# Side-chain chemistry of a minibinder against a Salasmaviridae dUTPase

The site studied here on a Salasmaviridae dUTPase poses a problem of mixed chemistry. Aromatic and aliphatic side chains lie among acids, bases and amides, on helices and the loops between them. A binder must cover the nonpolar surface while repaying the polar groups for any water it displaces.

The target sequence is: MMKELFDLQREVDDIIETKIKTSFVRTLNERKVAFRVELSEFANEVGFFKYWKQSHKKDDFRIKDEWADCLAFLLSITLTKGHQDEITRRFENGFIKNLQIDIDQKYNQLTMNRLNDYINIEVAFLDLYGMGLKLGYSVDELNDAYRNKTKENIRRATEGY

The starting design, a 63-residue minibinder, is: MDEEYALIDALADAPELSEEEIRARVRAFLDAKGVSPDERYEAERDLLFLIFYYREALRLMRQ

In silico complex, binder last:
């Protein structure tokens, strides 16, 4: 499961590397910034911090679409750090569980995560999936959102969009 | 073998230990590794998060 996601993201990253003027590894800090930008886009779409509103209409497609962008950058960063095998093993035999930590606490922890070592990165995966689970999405739904978006991005990049 | 993962797995699957005992063992582990003061807070926080995460997950699976 995780191996497939890493393989898809590696394909995307390889395509991007053919189009930029620097090595892909040198973009690590930019990708960490982008990850945090996408986390903010996700939070805005969900609206969990908007305490002043009496209601916030959730768009499940938009929410999963923004979540998928977050996953893409996390997978990409993990690949650059070389921790994809550790992450794949950690989730091979274990469940990603919806624990009783509030979504805003998961978000805050994730935005502060340095994404430097395999322990940080495992925490990041658990927080990211945990936010999706807290919203009532299954792991399969979340992974499908990523797969579908990423396959379309590969198609567009290959066709010269 | 990853020493951090060995610690996490051992402490997550030790229901007889209190939270205080778990925290003490994590601190002893980090002391033995010589973790710098600048990195100590984050290292301890992340280890404890994973330990308590998997400890709770295991507890829920057994209900």

This design meets the target through its first and third helices. Each round edits the best design so far, called the baseline, and is compared with it. All structures are computed, and every binding outcome is a prediction drawn from a modelled interface rather than a measurement.

## 1. Position 4

The binder bearing glutamate 4 to arginine is predicted to stick to the target better than the baseline. On the first helix, Glu4 hydrogen-bonds to the target's Tyr118 and lies against Tyr118 and Ile119. Arg4 keeps only the Ile119 contact but forms a salt bridge with the target's Asp117, while the binder's Tyr54 gains contact with target Phe95. A positive charge plausibly suits the neighbourhood of this acidic loop residue. Arg4 is carried forward.

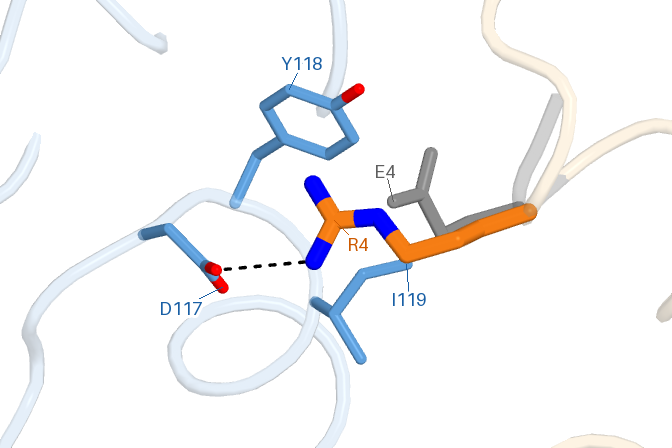
Glutamate 4 to arginine, with the old side chain in gray, the new one in orange and target Asp117, Tyr118 and Ile119 in blue. The close-ups each come from a single predicted structure, whose polar contacts are dashed; the text goes by what most predictions agree on, which may be fewer bonds.

## 2. Position 5

For the tyrosine 5 to alanine variant, predicted binding deteriorates sharply. Tyr5, on the first helix, rests against the target's Arg90, Tyr118 and Ile119 and hydrogen-bonds to Glu122. The variant has no reliable modelled placement. A methyl group replaces neither ring nor hydroxyl, so the helix probably loses an anchor. Tyr5 stays.

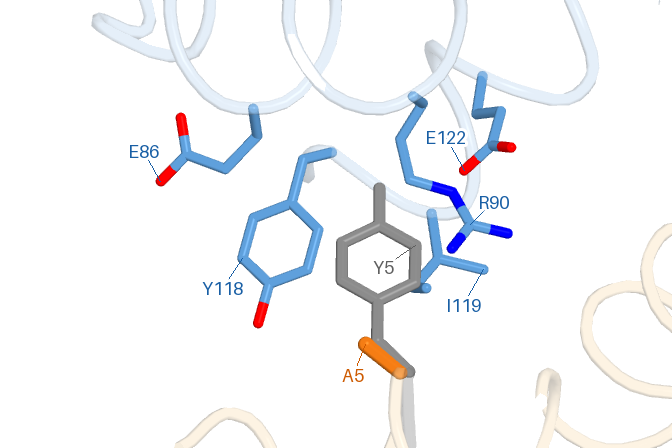
Tyrosine 5 to alanine, overlaid on the baseline pose beside target Arg90, Tyr118, Ile119 and Glu122.

## 3. Position 54

The edit is tyrosine 54 to leucine, and its predicted consequence is much weaker binding. From the third helix, Tyr54 touches the target's Phe95, Glu122 and Leu126 and also hydrogen-bonds to Glu122. The variant cannot be positioned with confidence. Leucine is shorter and has no hydrogen-bond donor in its side chain, which suggests that hydrophobicity alone is insufficient here. Tyr54 is retained.

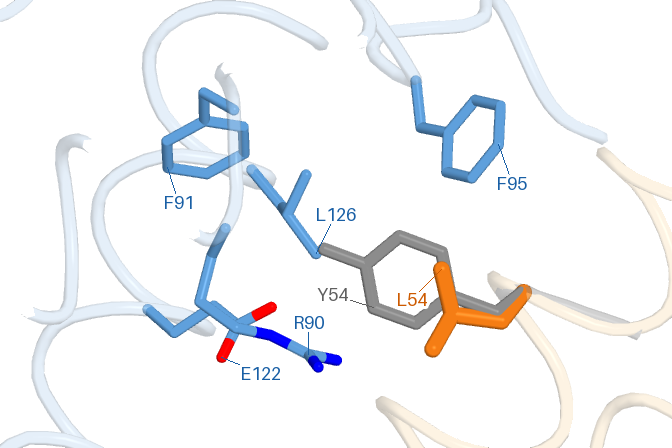
Tyrosine 54 to leucine, superposed on the baseline pose near target Phe95, Glu122 and Leu126.

## 4. Position 60

Changing leucine 60 to glutamate leaves the design a far weaker binder in the prediction. Both side chains, near the end of the third helix, only graze the target's Leu99, so the contacts do not explain the loss. A charge beside a nonpolar loop residue may be costly. The baseline stands.

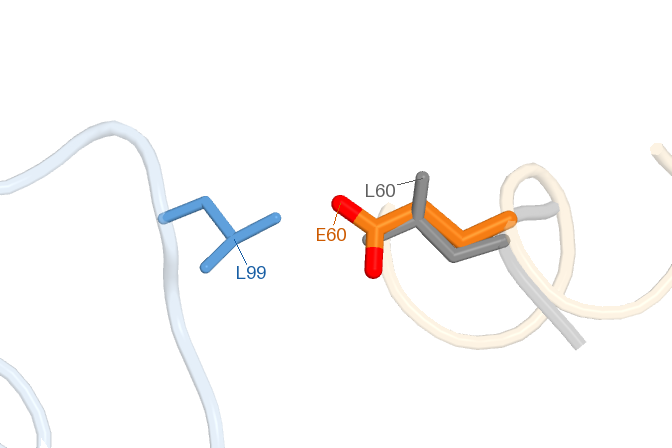
Leucine 60 to glutamate beside target Leu99.

## 5. Position 46

The aspartate 46 to tyrosine variant is expected to be a much worse binder than the baseline. Asp46, on the third helix, hydrogen-bonds to the target's Asn120 and sits against Val123. With tyrosine, no dependable arrangement of the complex emerges. The ring may be too large for a place where a short polar group fits. The edit is discarded.

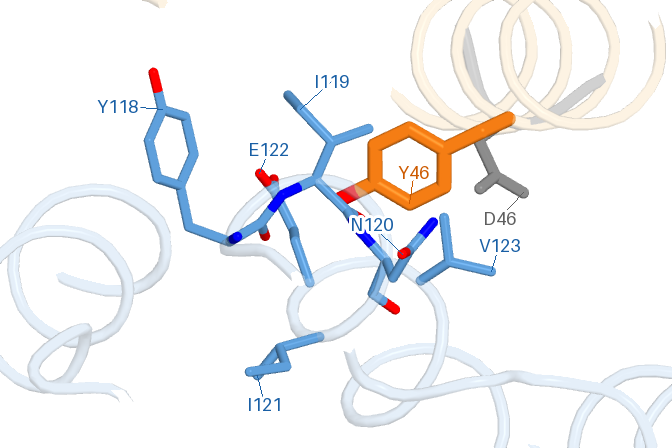
Aspartate 46 to tyrosine, laid onto the baseline pose near target Asn120 and Val123.

## 6. Positions 8 and 53

The variant combining isoleucine 8 to aspartate with tyrosine 53 to leucine behaves computationally as a severely compromised binder. Ile8, on the first helix, only brushes the target's Arg90 and Ile119. Tyr53, on the third, lies against Leu99 and Leu126 and hydrogen-bonds to the backbone of Lys97. The variant's placement is uncertain, and either the added charge or the lost phenol could be responsible. Neither edit is kept.

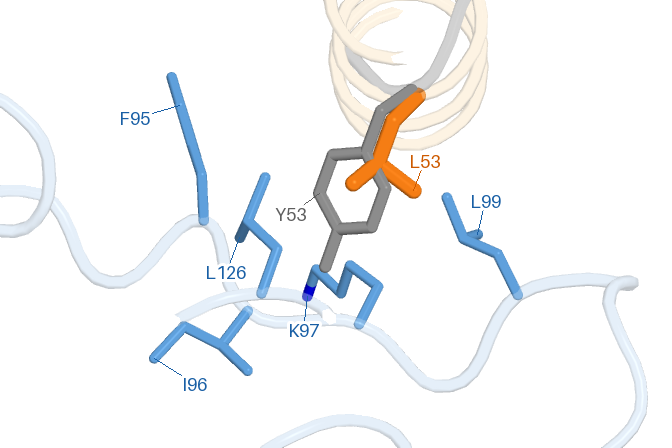
Tyrosine 53 to leucine, overlaid on the baseline pose with target Lys97, Leu99 and Leu126.

## 7. Positions 46 and 49

With aspartate 46 to asparagine and phenylalanine 49 to asparagine, the binder is predicted to hold the target better than the baseline. On the third helix, Asn46 preserves the aspartate's hydrogen bond to target Asn120 and its contact with Val123, and also nestles against Asn120. Phe49 lies against the target's Gln109, Val123 and Leu126, whereas Asn49 keeps only the Val123 packing and hydrogen-bonds to Lys106 and Gln109.

Elsewhere, the binder's Glu42 gains hydrogen bonds to target Asn120 and the Arg114 backbone. Its Tyr53 loses the bond to target Lys97, and its Glu56 leaves target Leu99. Small amides, which both donate and accept hydrogen bonds, appear to suit this polar patch, although neither edit can be credited separately. Both enter the baseline.

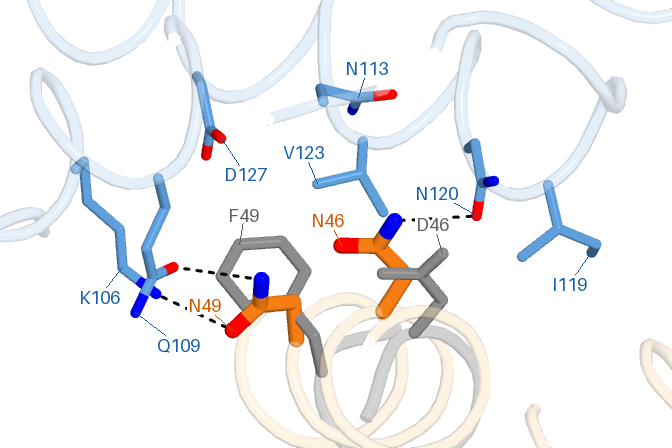
Aspartate 46 to asparagine and phenylalanine 49 to asparagine among target Lys106, Gln109, Asn120 and Val123.

## 8. Position 4

For the arginine 4 to lysine variant, binding probably deteriorates a great deal. Lys4 still touches the target's Ile119 but makes no salt bridge with Asp117. On the other contacting helix, the binder's Glu42 loses its packing against target Arg114 and Asn120 and its bond to the Arg114 backbone. Since the charge is unchanged, the reach and shape of arginine's guanidinium group seem to matter. Arg4 remains.

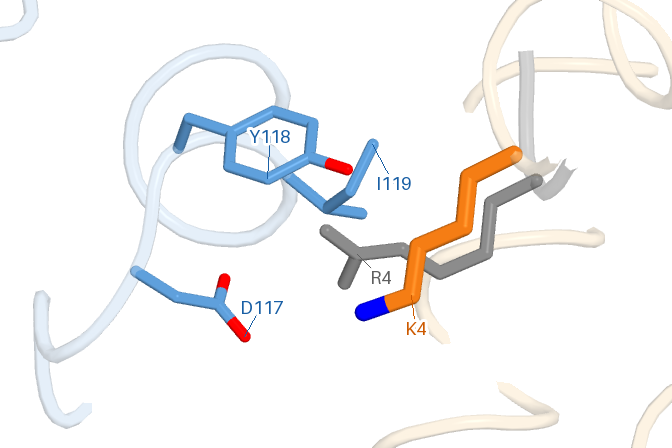
Arginine 4 to lysine near target Asp117, Tyr118 and Ile119.

## 9. Positions 38 and 58

Here the edits are aspartate 38 to asparagine and leucine 58 to isoleucine, and predicted binding worsens greatly. They lie toward opposite ends of the third helix. Asp38 makes a backbone hydrogen bond with the target's Arg114, while Asn38 has no persistent contact. Ile58 meets target Phe95 as leucine does, and the binder's Glu42 stops packing against target Asn120. Removing an acid near Arg114 could hurt, as could a beta-branched residue in a helix, but the effects are not separable. Both edits are dropped.

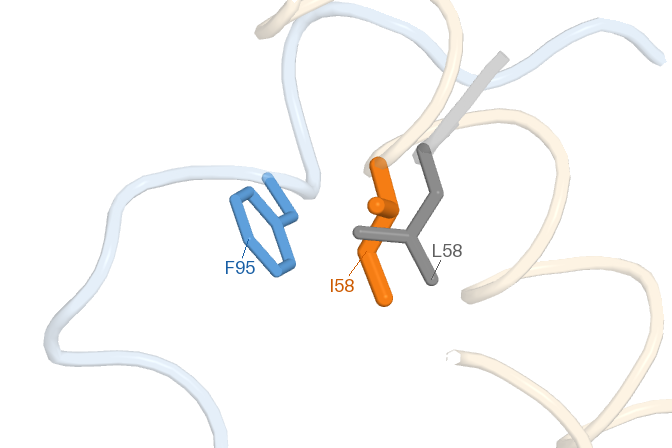
Leucine 58 to isoleucine beside target Phe95.

## 10. Positions 39 and 42

Together, glutamate 39 to alanine and glutamate 42 to tyrosine leave the design a much weaker predicted binder. Early in the third helix, Glu39 is in marginal contact with the target's Arg114, and Ala39 loses even that. Glu42 forms a salt bridge with Arg114, hydrogen-bonds to its backbone and to Asn120, and packs against both residues. Tyr42 merely rests on Arg114. The binder's Arg45 and Asn46 also part from target Gln109 and Val123, respectively. Stripping both acids from beside an arginine is the likely cost, and the baseline is unchanged.

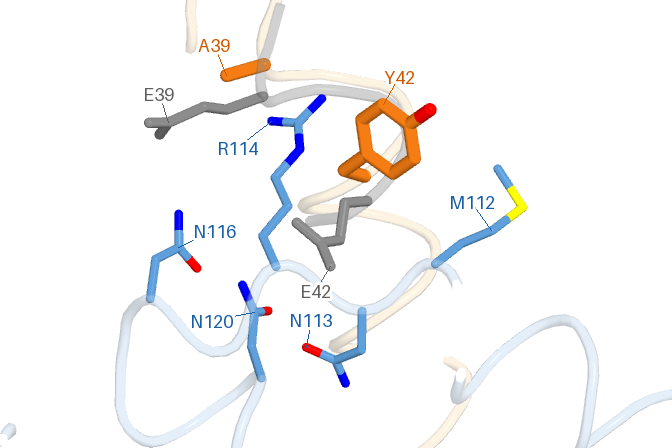
Glutamate 39 to alanine and glutamate 42 to tyrosine near target Arg114 and Asn120.

## 11. Positions 2 and 56

The variant with aspartate 2 to glutamate and glutamate 56 to leucine is modelled as a far worse binder than the baseline. Glu2, at the start of the first helix, reproduces the aspartate's hydrogen bond and packing with target Tyr118. Leu56, on the third, touches target Gln100 as glutamate does. The binder's Leu60 gains Gln100, while its Arg45 and Ala57 lose target Gln109 and Phe95, respectively. These modest shifts do not readily account for so large a drop. Neither edit is adopted.

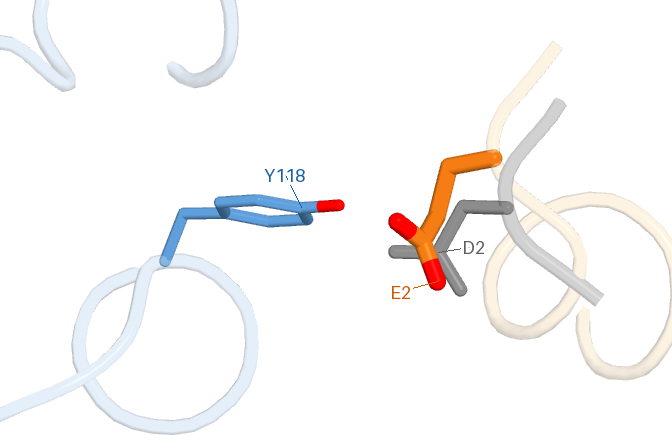
Aspartate 2 to glutamate beside target Tyr118.

## 12. Position 42

The glutamate 42 to histidine variant behaves as a compromised binder in the model. His42 lies against the target's Arg114 without the glutamate's salt bridge or hydrogen bonds. The binder's Asn46 loses its links to target Asn120 and Val123, and Arg45 leaves Gln109. Meanwhile the binder's Glu39 takes up a salt bridge with Arg114, perhaps partly compensating, and Ala57 reaches target Ile96. A largely neutral imidazole seems a poor substitute for the carboxylate, so Glu42 stays.

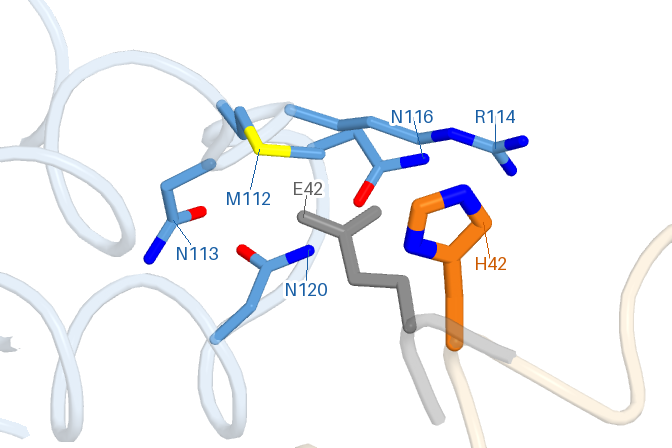
Glutamate 42 to histidine near target Arg114 and Asn120.

## 13. Position 42

The binder bearing glutamate 42 to methionine is expected to stick far less well than the baseline. Met42 makes no lasting contact with the target, and this time no replacement salt bridge appears. Methionine is similar in length to glutamate, so the position evidently needs polar chemistry to engage target Arg114 and Asn120. The edit is set aside.

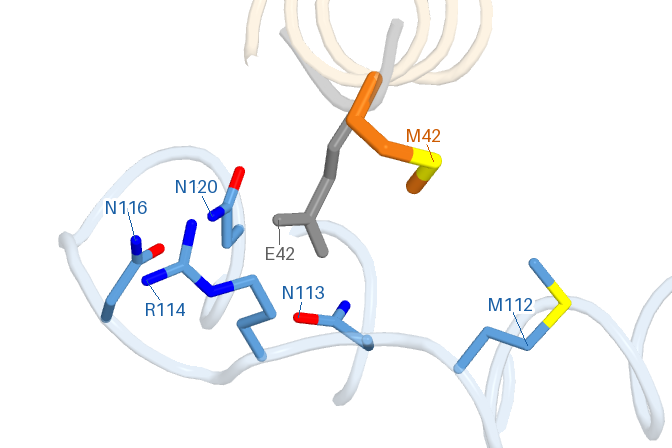
Glutamate 42 to methionine, shown with target Arg114 and Asn120.

## 14. Position 50

For the leucine 50 to aspartate variant, computed binding falls steeply. Leu50, midway along the third helix, covers the target's Ile119, Glu122 and Val123. The variant finds no convincing position on the target. Aspartate would put a charge against nonpolar side chains and beside another acid, probably incurring both desolvation and repulsion. Leu50 is kept.

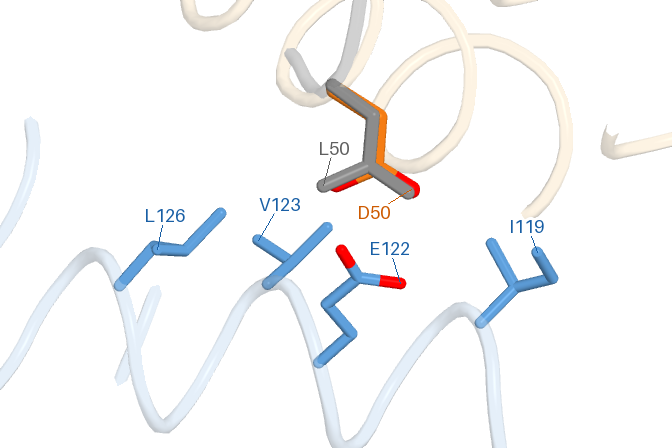
Leucine 50 to aspartate, superposed on the baseline pose near target Ile119, Glu122 and Val123.

## 15. Position 4

The edit in this round is arginine 4 to glutamine, and predicted binding worsens. Gln4 keeps the contact with target Ile119 and hydrogen-bonds to Tyr118, much as the original glutamate does, but cannot form the salt bridge with Asp117. That hydrogen bond may explain why the loss is smaller than with lysine. Arginine, the only residue tried here that pairs with Asp117, stays.

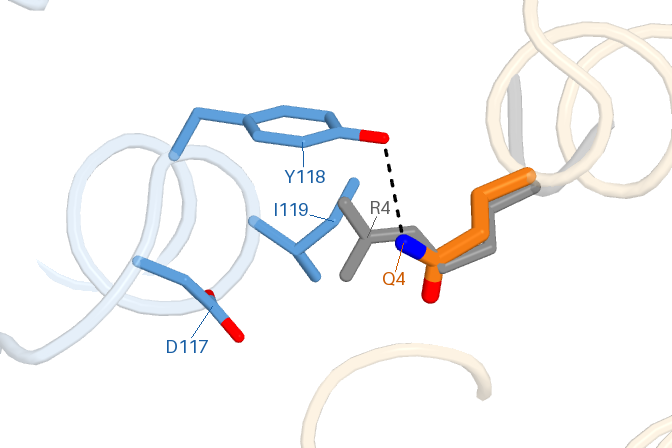
Arginine 4 to glutamine near target Asp117, Tyr118 and Ile119.

## 16. Position 53

Changing tyrosine 53 to phenylalanine leaves a much weaker binder, according to the model. In the current baseline, Tyr53 contacts the target's Leu99, Ile101, Lys106 and Leu126 and hydrogen-bonds to Lys106 and Asp127. Phe53 retains only Leu99 and Leu126. The binder's Asn49 also loses its bond to target Lys106, and its Tyr54 and Leu60 lose target Leu126 and Asn98, respectively. New links from binder Arg45 to target Gln109 and from Tyr54 to target Arg90 do not make up the difference. Only the hydroxyl is removed, so it appears to organize this polar network. Tyr53 is retained.

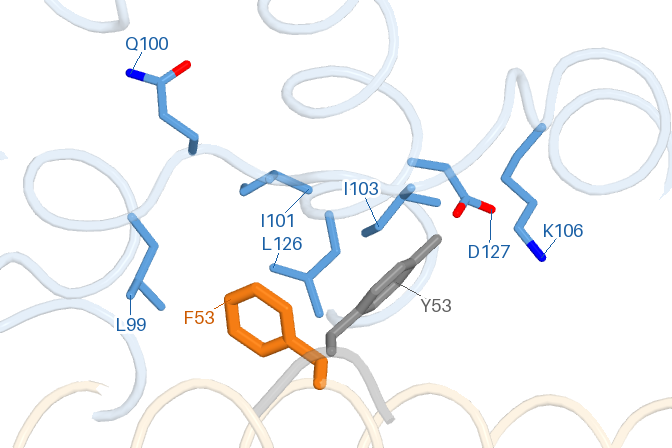
Tyrosine 53 to phenylalanine among target Leu99, Ile101, Lys106, Leu126 and Asp127.

## 17. Position 42

The glutamate 42 to tyrosine variant is predicted to be a worse binder than the baseline. Tyr42 matches the glutamate's packing and its hydrogen bonds to target Asn120 and the Arg114 backbone, but lacks the salt bridge. The binder's Glu39 pairs with Arg114 instead, and Arg45 loses target Gln109. The penalty is milder than in round 10, where Glu39 is also removed, suggesting that this acid is a partial backup. Glu42 remains.

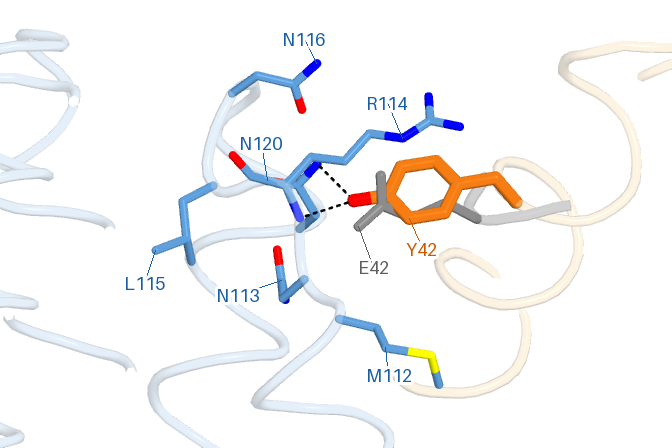
Glutamate 42 to tyrosine near target Arg114 and Asn120.

## 18. Position 47

The leucine 47 to methionine variant behaves as an improved binder in the prediction. Either side chain, on the third helix, only skims the target's Ile119, and the binder's Leu50 loses its own contact with that residue. The contacts therefore do not explain the gain, although flexible methionine might let the helices settle more comfortably. Met47 joins the baseline.

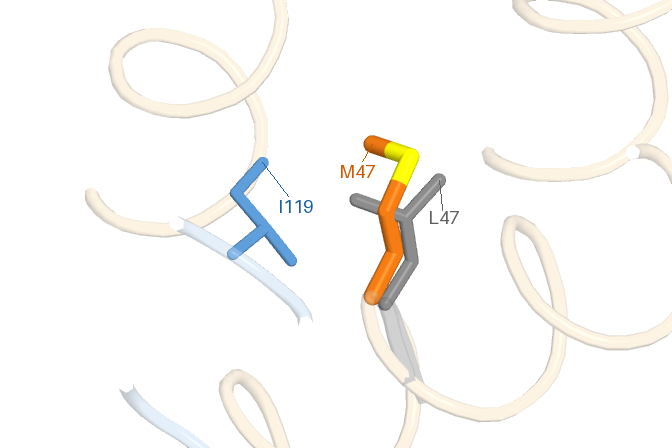
Leucine 47 to methionine beside target Ile119.

## 19. Position 61

With methionine 61 to arginine, the binder is predicted to stick less well than the baseline. At the end of the third helix, Arg61 keeps the methionine's contact with target Phe95 and adds a hydrogen bond to the Asn93 backbone, but the binder's Tyr54 loses target Leu126. The new bond may not repay the disturbed packing and a charge in a nonpolar neighbourhood. Met61 stays.

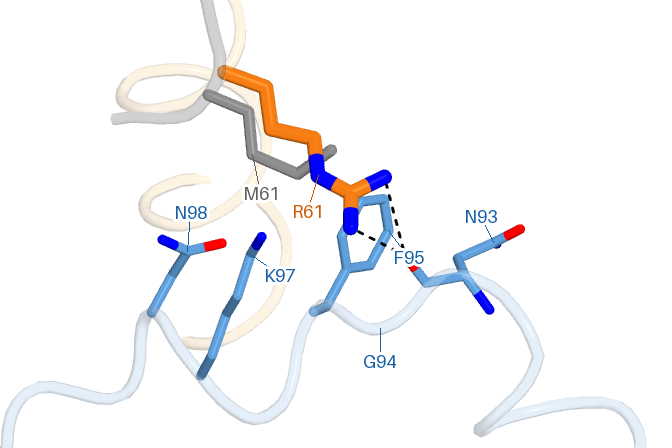
Methionine 61 to arginine near target Asn93 and Phe95.

## The resulting design

The best design is that of round 18. It carries glutamate 4 to arginine, aspartate 46 to asparagine, leucine 47 to methionine and phenylalanine 49 to asparagine. Its interface is modelled with confidence, and it is predicted to bind far better than the starting design.

Its sequence is: MDERYALIDALADAPELSEEEIRARVRAFLDAKGVSPDERYEAERNMLNLIFYYREALRLMRQ

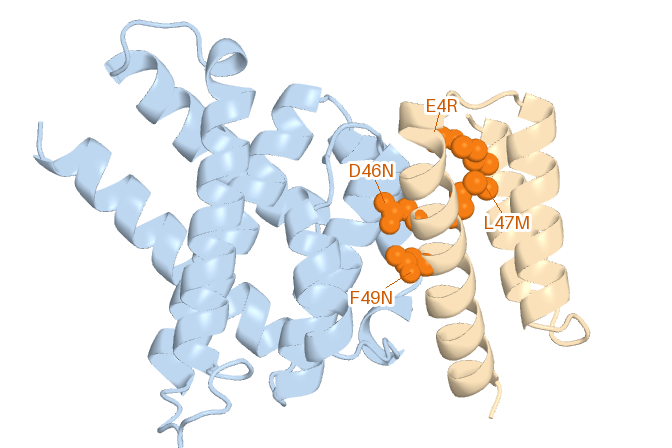
The final complex, with the target in pale blue, the binder in pale orange and the side chains that differ from the start as orange spheres.

## What the target asks of a binder

The predictions favor a core of tyrosines at binder positions 5, 53 and 54, with leucine at 50. Each tyrosine supplies both a ring for packing and a hydrogen bond, Tyr5 and Tyr54 to the target's Glu122, and Tyr53 to its Lys106 and Asp127. Late in the third helix, the predictions prefer nonpolar Leu60 and Met61, near the target's Phe95 and the loop that follows it.

Around this core, they favor specific polar partners: arginine at binder position 4 for target Asp117, and glutamate at 42 for target Arg114 and Asn120, with the acids at 38 and 39 best left in place. Asparagines at 46 and 49, tested only as a pair, suit the target's Asn120, Lys106 and Gln109. Methionine is preferred to leucine at 47, for reasons that remain unclear.

The modelled outcomes argue against shrinking the tyrosines or removing the hydroxyl at 53, placing a bulky ring at 46, introducing charge at 50, 60 or 61, and neutralizing 42. Even lysine in place of Arg4 is predicted to be costly, which suggests that this target needs the geometry of each partner matched as closely as its charge.